Shaping a minibinder against a DUF4065 domain-containing protein

A leucine on one of the target's helices stands out at this site, ringed by hydrophobic side chains of the starting binder. The target is a DUF4065 domain-containing protein from Sphaerotilaceae, and the binder is a 67-residue minibinder. None of these designs has been made or assayed; all structures and binding effects are predictions.

Target sequence: MPYSPAIVANAVLYRAKQHGLYVSHLKLQKLMFFTHAWRLALHNRAAVEERPEAWEYGPIFSTLYHRLKGSGHEQLRDYIATVQPQTNAYAELMPSPGDAGFWRILDQVVDRYGPLNALQLCTMSHQPGGAWDQARKLKQATIPDETIRSCFREMLK

Starting binder: MKKRYDELSSEDKKILKEIQFVLTQYYNKNGTYAVSTSKLFSLFKKYKKDKGEVIDEKEFEDFLNLF

Predicted structure:
């Protein structure tokens, strides 16, 4: 079962802190996109329950974008709270610790992409013939999961 | 404070697109986007050689961190 954007974002922030990595809002968005993409390509499961949109500077999970847009380019230091519907309490939720498949994907994403800056990651997401590029050329507002899965599976060859 | 993308001038956006182009050329030749800032700046200067004023290395680093 996929997670909300905030839950996946918290997992990325958690692993980034463990590695001492600088993560701005837009870098977070790209790491989430690559986590979603590799989860689809390797496990045929969505990581994020929302489809990314094909914005000018790459894939964006728009509901999360609007929550974080006041941060600019600064490093994100705090986890993202979710209002729990039963209690109205705030909680900083994480993916299940027992979801070994998700955490393996995230660890590989953080290892491979975490050292890159946001512009490098954005440029990777723009690769000609890639998922973002196809959605832009077809004027699709969101990038379909099957397009993402197909493109990232091609990279395995 | 640093600029947001929607606050960038058209000249700033042109510079970002030129940096992305240089990075794409590096990928096409080397098969990776993992390149040091110093090397990328060197390639950017080479690209801009006859195309106008080149931003300094500090400004270049600032553009890399705009996101």
């Amino acid at each position: 079962m996929p997670y909300s954007p905030a839950i996946v974002a918290n997992a990325v922030l958690y692993r980034a802190k463990q590695h001492g990595l600088y993560v701005s809002h837009l870098k977070l968005q790209k790491l989430m996109f690559f986590t979603h993409a590799w989860r689809l390509a390797l496990h045929n499961r969505a990581a994020v329950e929302e489809r990314p949109e094909a914005w000018e500077y790459g894939p964006i999970f728009s509901t999360l974008y609007h929550r974080l847009k006041g941060s600019g380019h600064e490093q994100l230091r705090d986890y993202i709270a979710t209002v729990q519907p039963q209690t109205n309490a705030y909680a900083e939720l994480m993916p299940s610790p027992g979801d070994a498949g998700f955490w393996r994907i995230l660890d590989q994403v953080v290892d491979r992409y975490g050292p890159l800056n946001a512009l490098q990651l954005c440029t990777m997401s723009h690769q000609p013939g890639g998922a973002w590029d196809q959605a832009r050329k077809l004027k699709q507002a969101t990038i379909p999961d099957e397009t993402i899965r197909s493109c990232f599976r091609e990279m395995l060859k | 404070m640093k600029k947001r993308y929607d606050e960038l001038s058209s000249e700033d956006k042109k510079i970002l697109k030129e940096i992305q182009f240089v990075l794409t050329q590096y990928y096409n030749k080397n098969g990776t986007y993992a390149v040091s800032t110093s090397k990328l700046f060197s390639l950017f200067k080479k690209y801009k050689k006859d195309k106008g004023e080149v931003i300094d290395e500090k400004e270049f680093e600032d553009f890399l961190n705009l996101f």

That leucine is Leu119, with Gln120 and Thr123 nearby and Tyr57 and His73 on target loops. Each trial applies several changes to the running best, initially the starting binder, so no outcome can be assigned to one change alone.

The first trial makes K3E, L23Q and F67I, and predicted binding drops. The binder's Leu23 lies against the target's Gln120 and Thr123, and its terminal Phe67 against Tyr57, Ala118 and Leu119. The variant cannot be placed reliably, perhaps because both surfaces lose nonpolar cover.

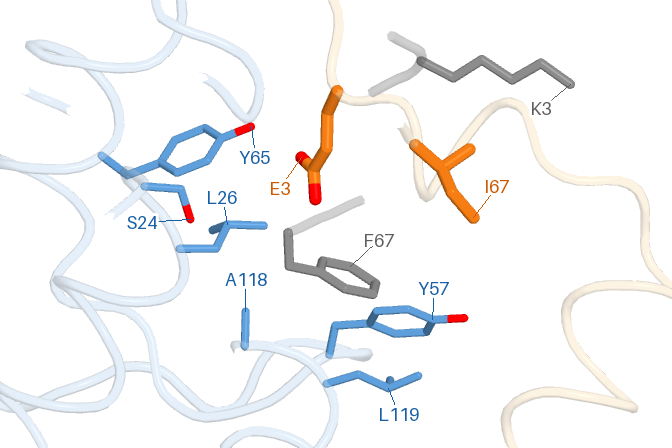
F67I and K3E on the earlier pose near the target's Tyr57 and Leu119, with old side chains gray, new ones orange and target residues blue. These views use one predicted model apiece and draw its polar contacts as dashes; the text follows the consensus of the predictions, so the two can differ.

With Y5V, L16H, Q20M and Y27K, the binder should come out far behind the running best. Its Tyr5 and Leu16 rest on the target's Tyr57, while Gln20 and Tyr27 hydrogen-bond to the target's Thr123 and Gln127. Methionine cannot replace the amide of Gln20, although an uncertain pose leaves the new contacts unknown.

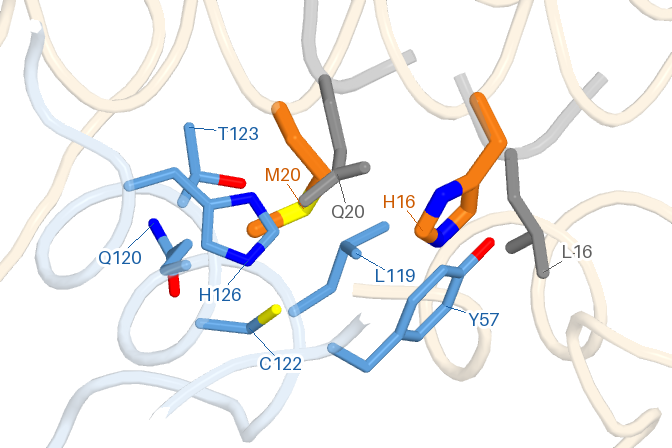
Q20M and L16H on the earlier pose, beside the target's Tyr57, Leu119 and Thr123.

Once L16M, L64K, L66K and F67L are introduced, binding is expected to decrease. The binder's Leu16, Leu64 and Phe67 all meet the target's Leu119. No dependable pose emerges, and a lysine charge beside that leucine is a plausible liability.

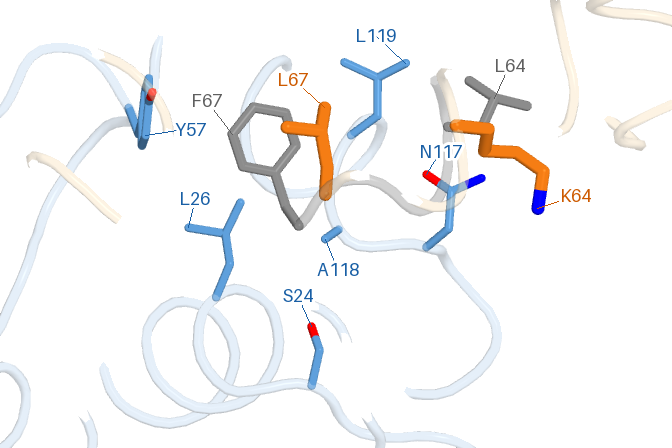
F67L and L64K near the target's Tyr57, Asn117 and Leu119.

The next trial combines Q20I, Y33F and L64M; modelled binding falls, and the placement is unresolved. The binder's Tyr33 covers the target's Thr123 and Met124 and bonds to Gln120 through the backbone, which phenylalanine could in principle also do. Isoleucine at position 20, however, has no side-chain group to hydrogen-bond with Thr123.

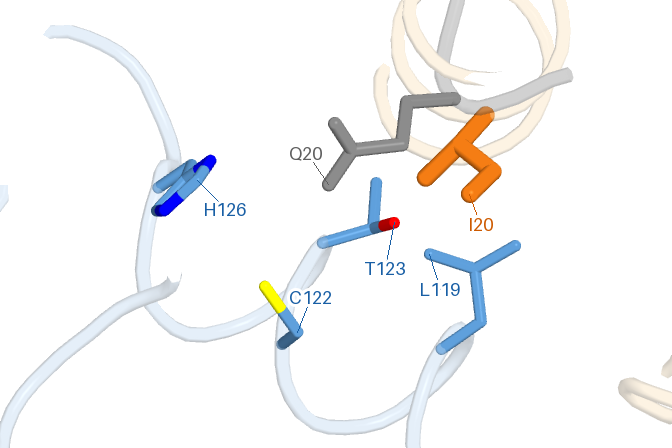
Q20I on the earlier pose, among the target's Leu119, Cys122, Thr123 and His126.

A variant with L23F, L66M and F67Y should finish well behind the running best. It finds no settled position. A ring may crowd the space that the binder's Leu23 fills against the target's Gln120 and Thr123, and Tyr67 would bring a hydroxyl to a largely nonpolar contact.

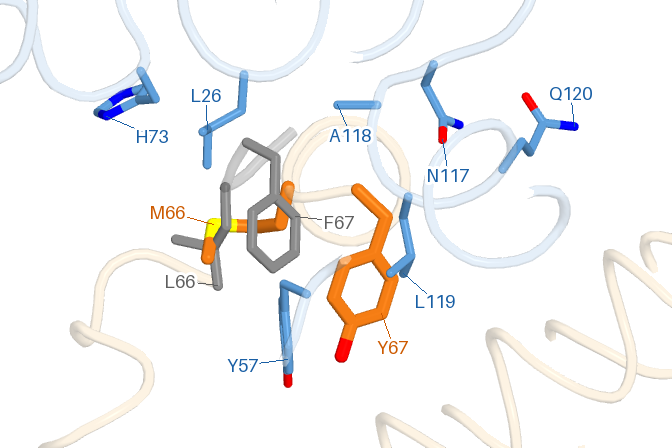
F67Y and L66M on the earlier pose, near the target's Tyr57, His73 and Leu119.

Given Y5N, Y33P and L66V, binding is expected to decrease sharply. The binder gives up rings that lie on the target's Tyr57 and Met124. Proline also lacks an amide hydrogen and restricts the loop, which could disturb the backbone bond to the target's Gln120, but the pose is too doubtful to tell.

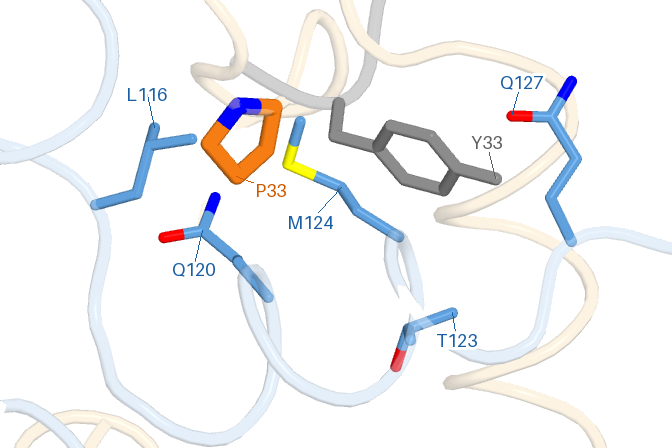
Y33P on the earlier pose, beside the target's Gln120, Thr123 and Met124.

Y5K, I19V and Q20L follow, and predicted binding declines without a clear docking position. Valine would offer the target's Leu119 less surface than the binder's Ile19 does, and leucine again removes the partner of the target's Thr123.

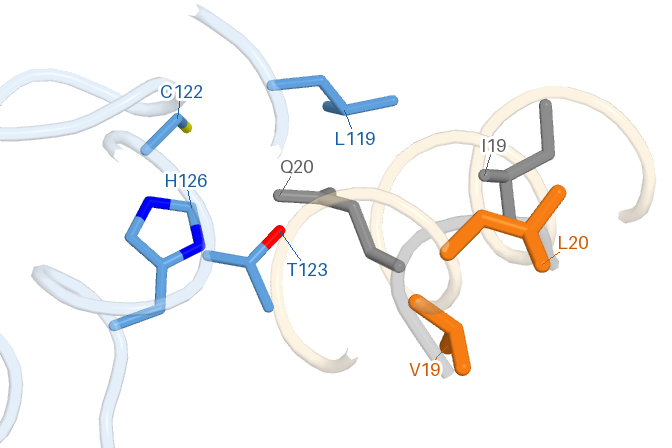
Q20L and I19V on the earlier pose, near the target's Leu119 and Thr123.

With Y5I, D6E and L64V, the binder should come out far ahead, and all three changes are carried forward. Its Ile5 keeps the contact that tyrosine made with the target's Tyr57 and adds Leu26. Glu6, a methylene longer than the unengaged aspartate, hydrogen-bonds to the target's Tyr65, while Val64 touches Asn117 as well as Leu119.

The binder's Lys3 also gains a backbone bond with the target's His73, and Leu8 reaches Tyr57, although Gln20 loses its contact with Leu119, and Phe67 with Ala118. A better-seated N-terminal loop may account for much of the predicted gain.

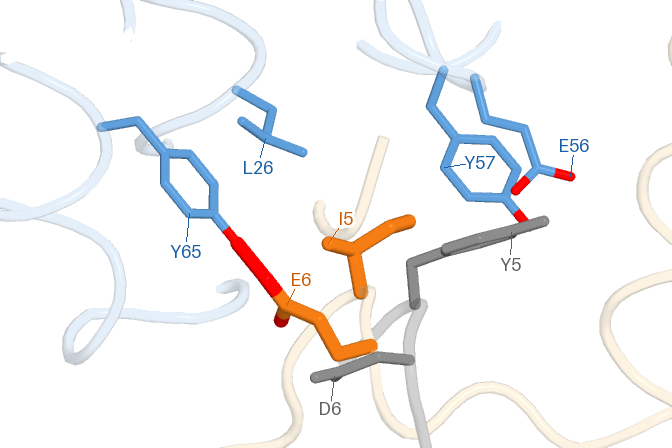
Y5I and D6E with the target's Leu26, Glu56, Tyr57 and Tyr65.

When L16V, L23I and V35A are added to this new running best, binding is expected to fall steeply. The binder's Leu16 touches the target's Tyr57 and Leu119, and Leu23 and Val35 both engage Gln120. Alanine could keep the backbone bond of Val35, so the old contacts do not readily explain why the pose becomes unreliable.

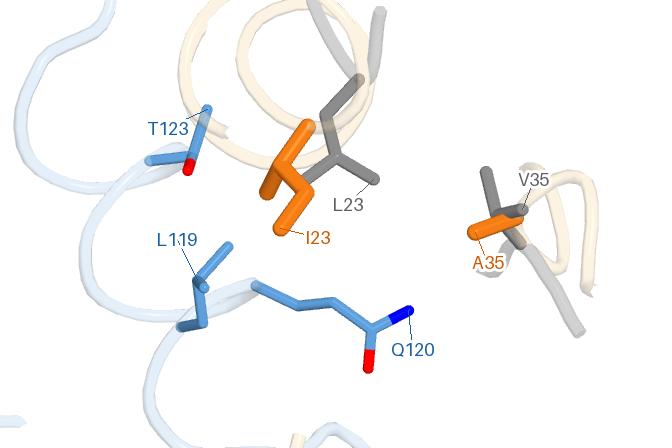
L23I and V35A on the earlier pose, by the target's Leu119, Gln120 and Thr123.

The trial of K3L, L16W and Y27L gives a large drop in modelled binding and no credible placement. Tryptophan may be too bulky beside the target's Tyr57 and Leu119, and leucine cannot make the hydrogen bond from the binder's Tyr27 to the target's Gln127.

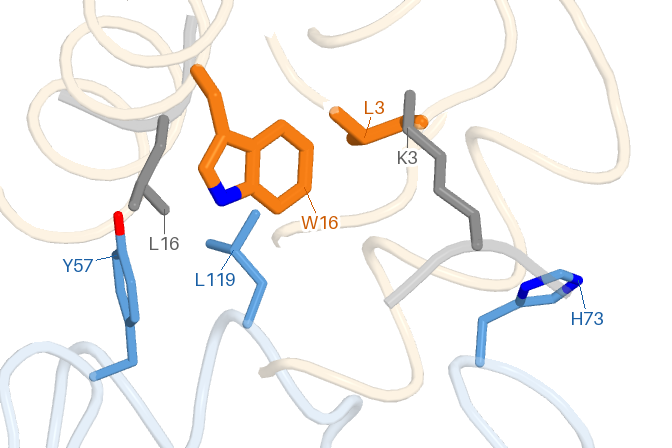
L16W and K3L on the earlier pose, near the target's Tyr57, His73 and Leu119.

With E6R, L16A, L23I and L66A, the design should come out ahead, and it becomes the running best. Its Arg6 trades the bond to the target's Tyr65 for contact with His73. Ile23 holds Gln120 and Thr123 as leucine did, so this change, also present in an earlier losing variant, is at least tolerable. Ala16 and Ala66 only graze the target.

Elsewhere, the binder's Gln20 regains the target's Leu119 and Asn65 hydrogen-bonds to Ser24, while Lys2 loses a salt bridge with Glu74. The smaller side chains may let the binder settle differently.

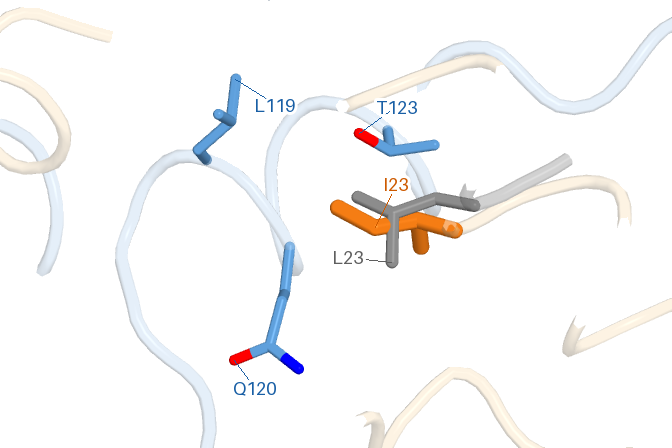
L23I against the target's Leu119, Gln120 and Thr123.

Once K3R, K13W, Q20Y and Y33W are considered, binding is expected to decrease greatly. The binder's Lys3 and Lys13 only brush the target, but Gln20 and Tyr33 sit against the helix bearing Thr123. Larger rings may not fit there, though no trustworthy pose confirms it.

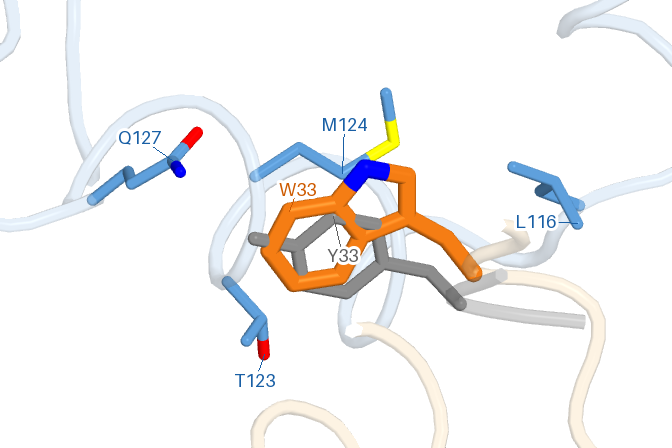
Y33W near the target's Leu116, Thr123, Met124 and Gln127.

Next come I5L, L8M, F60V and V64A; predicted binding falls heavily and the arrangement is uncertain. The binder's Ile5 now lies on the target's Tyr65 and Gly72, and Leu8 on Tyr57. Alanine would cover less of the target's Asn117 and Leu119 than Val64 does, and losing Phe60, scarcely in contact, might loosen the binder's own fold.

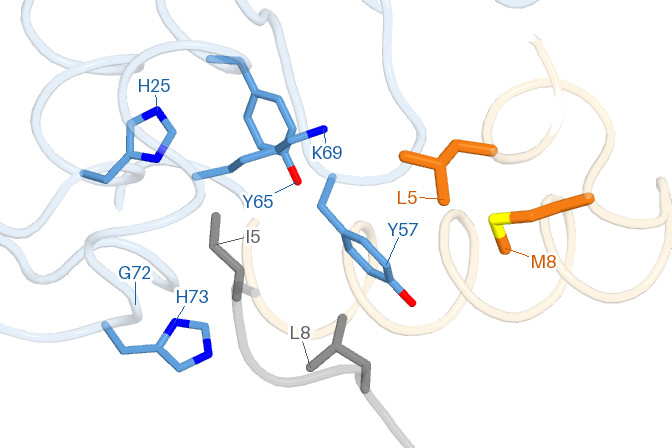
I5L and L8M on the earlier pose, near the target's Tyr57, Tyr65 and Gly72.

A binder with R6T, Q20Y and F67Y should land far behind the running best. Its Arg6 touches the target's His73, while Gln20 and Phe67 both meet Leu119. The variant has no firm pose; each tyrosine has already appeared in a losing set, suggesting that at least one fits poorly.

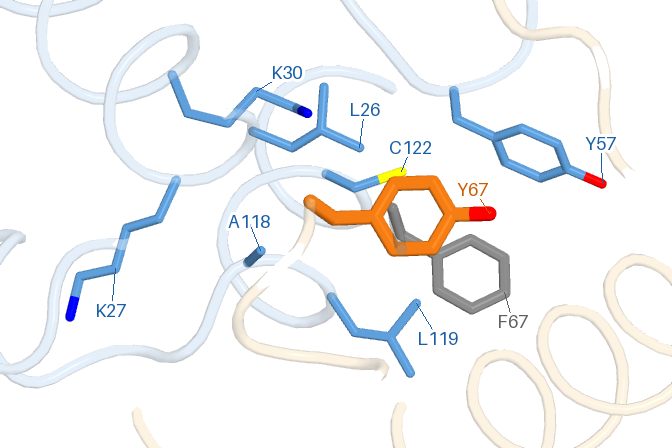
F67Y on the earlier pose, among the target's Lys30, Tyr57 and Leu119.

With K2P, R6E and A66F, binding is expected to increase, and these changes are kept. The binder's Phe66 rests on the target's Leu26, Gly72 and His73, where alanine offered little, plausibly because a broad ring can span them. Glu6 leaves His73 and restores the hydrogen bond to Tyr65, while Pro2, replacing an unengaged lysine, just skims Gly72.

The binder's Met1 also gains the target's His73, and Ile5 gains Trp55 and a backbone bond to Tyr65. Its Leu40 and Asn65 lose contacts with the target's Gln120 and Ser24, respectively.

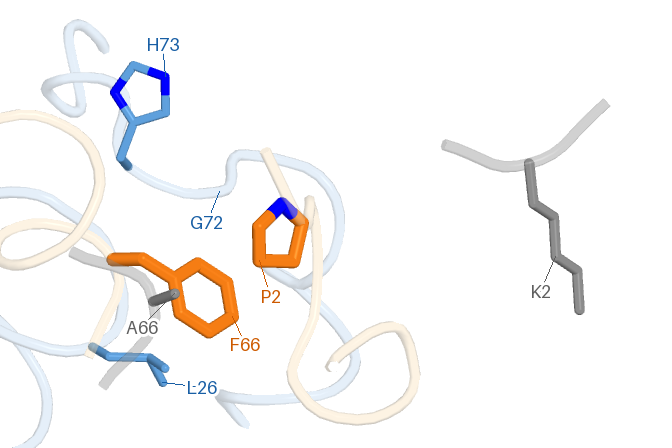
A66F and K2P beside the target's Leu26, Gly72 and His73.

M1T, I23T and D62Q are then tried, and modelled binding drops markedly. The binder's Met1 and Asp62 touch the target's His73, and Ile23 touches Leu119, Gln120 and Thr123; none of their replacements keeps a steady contact. The bond from the binder's Gln20 to Thr123 also disappears, suggesting that the disruption spreads beyond the changed positions.

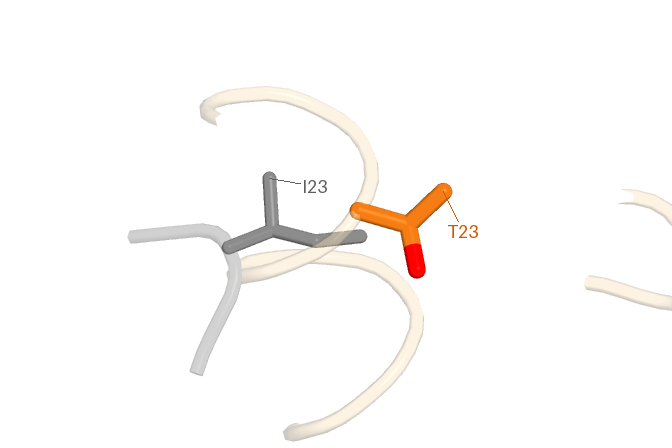
I23T, with the earlier binder laid onto the new pose and no target residue near enough to draw.

The best design overall is the one produced by K2P, R6E and A66F. It differs from the start by K2P, Y5I, D6E, L16A, L23I, L64V and L66F, and is predicted to bind far better, through a confidently modelled interface.

Final binder: MPKRIEELSSEDKKIAKEIQFVITQYYNKNGTYAVSTSKLFSLFKKYKKDKGEVIDEKEFEDFVNFF

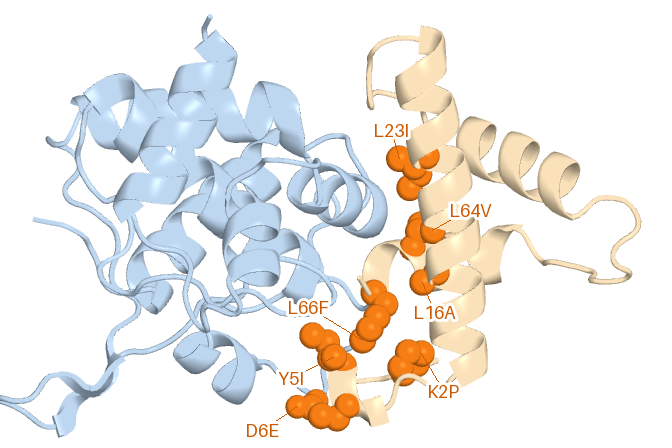
The final complex, with the target pale blue, the binder pale orange and side chains that differ from the start as orange spheres.

The predictions favor nonpolar cover for the target's Leu119, supplied by the binder's Ile19, Ile23, Val64 and Phe67, while position 16 can be as small as alanine. Along the same target helix, they favor Gln20 hydrogen-bonding to Thr123, Tyr33 lying on Met124, and backbone bonds from positions 33 and 35 to Gln120. Around the target's Leu26, Tyr65 and His73, they favor isoleucine at binder position 5 and phenylalanine at 66, with Leu8 on the target's Tyr57. Glutamate at position 6 pairs with Tyr65, although arginine there also appears in an improved design.

The same predictions argue against replacing the binder's Gln20, Tyr33 or Phe67, placing polar residues at 23 or lysine at 64, and putting large rings at 16 or 23. Each of these appears only in losing variants, but always alongside other changes, so the cautions remain inferences.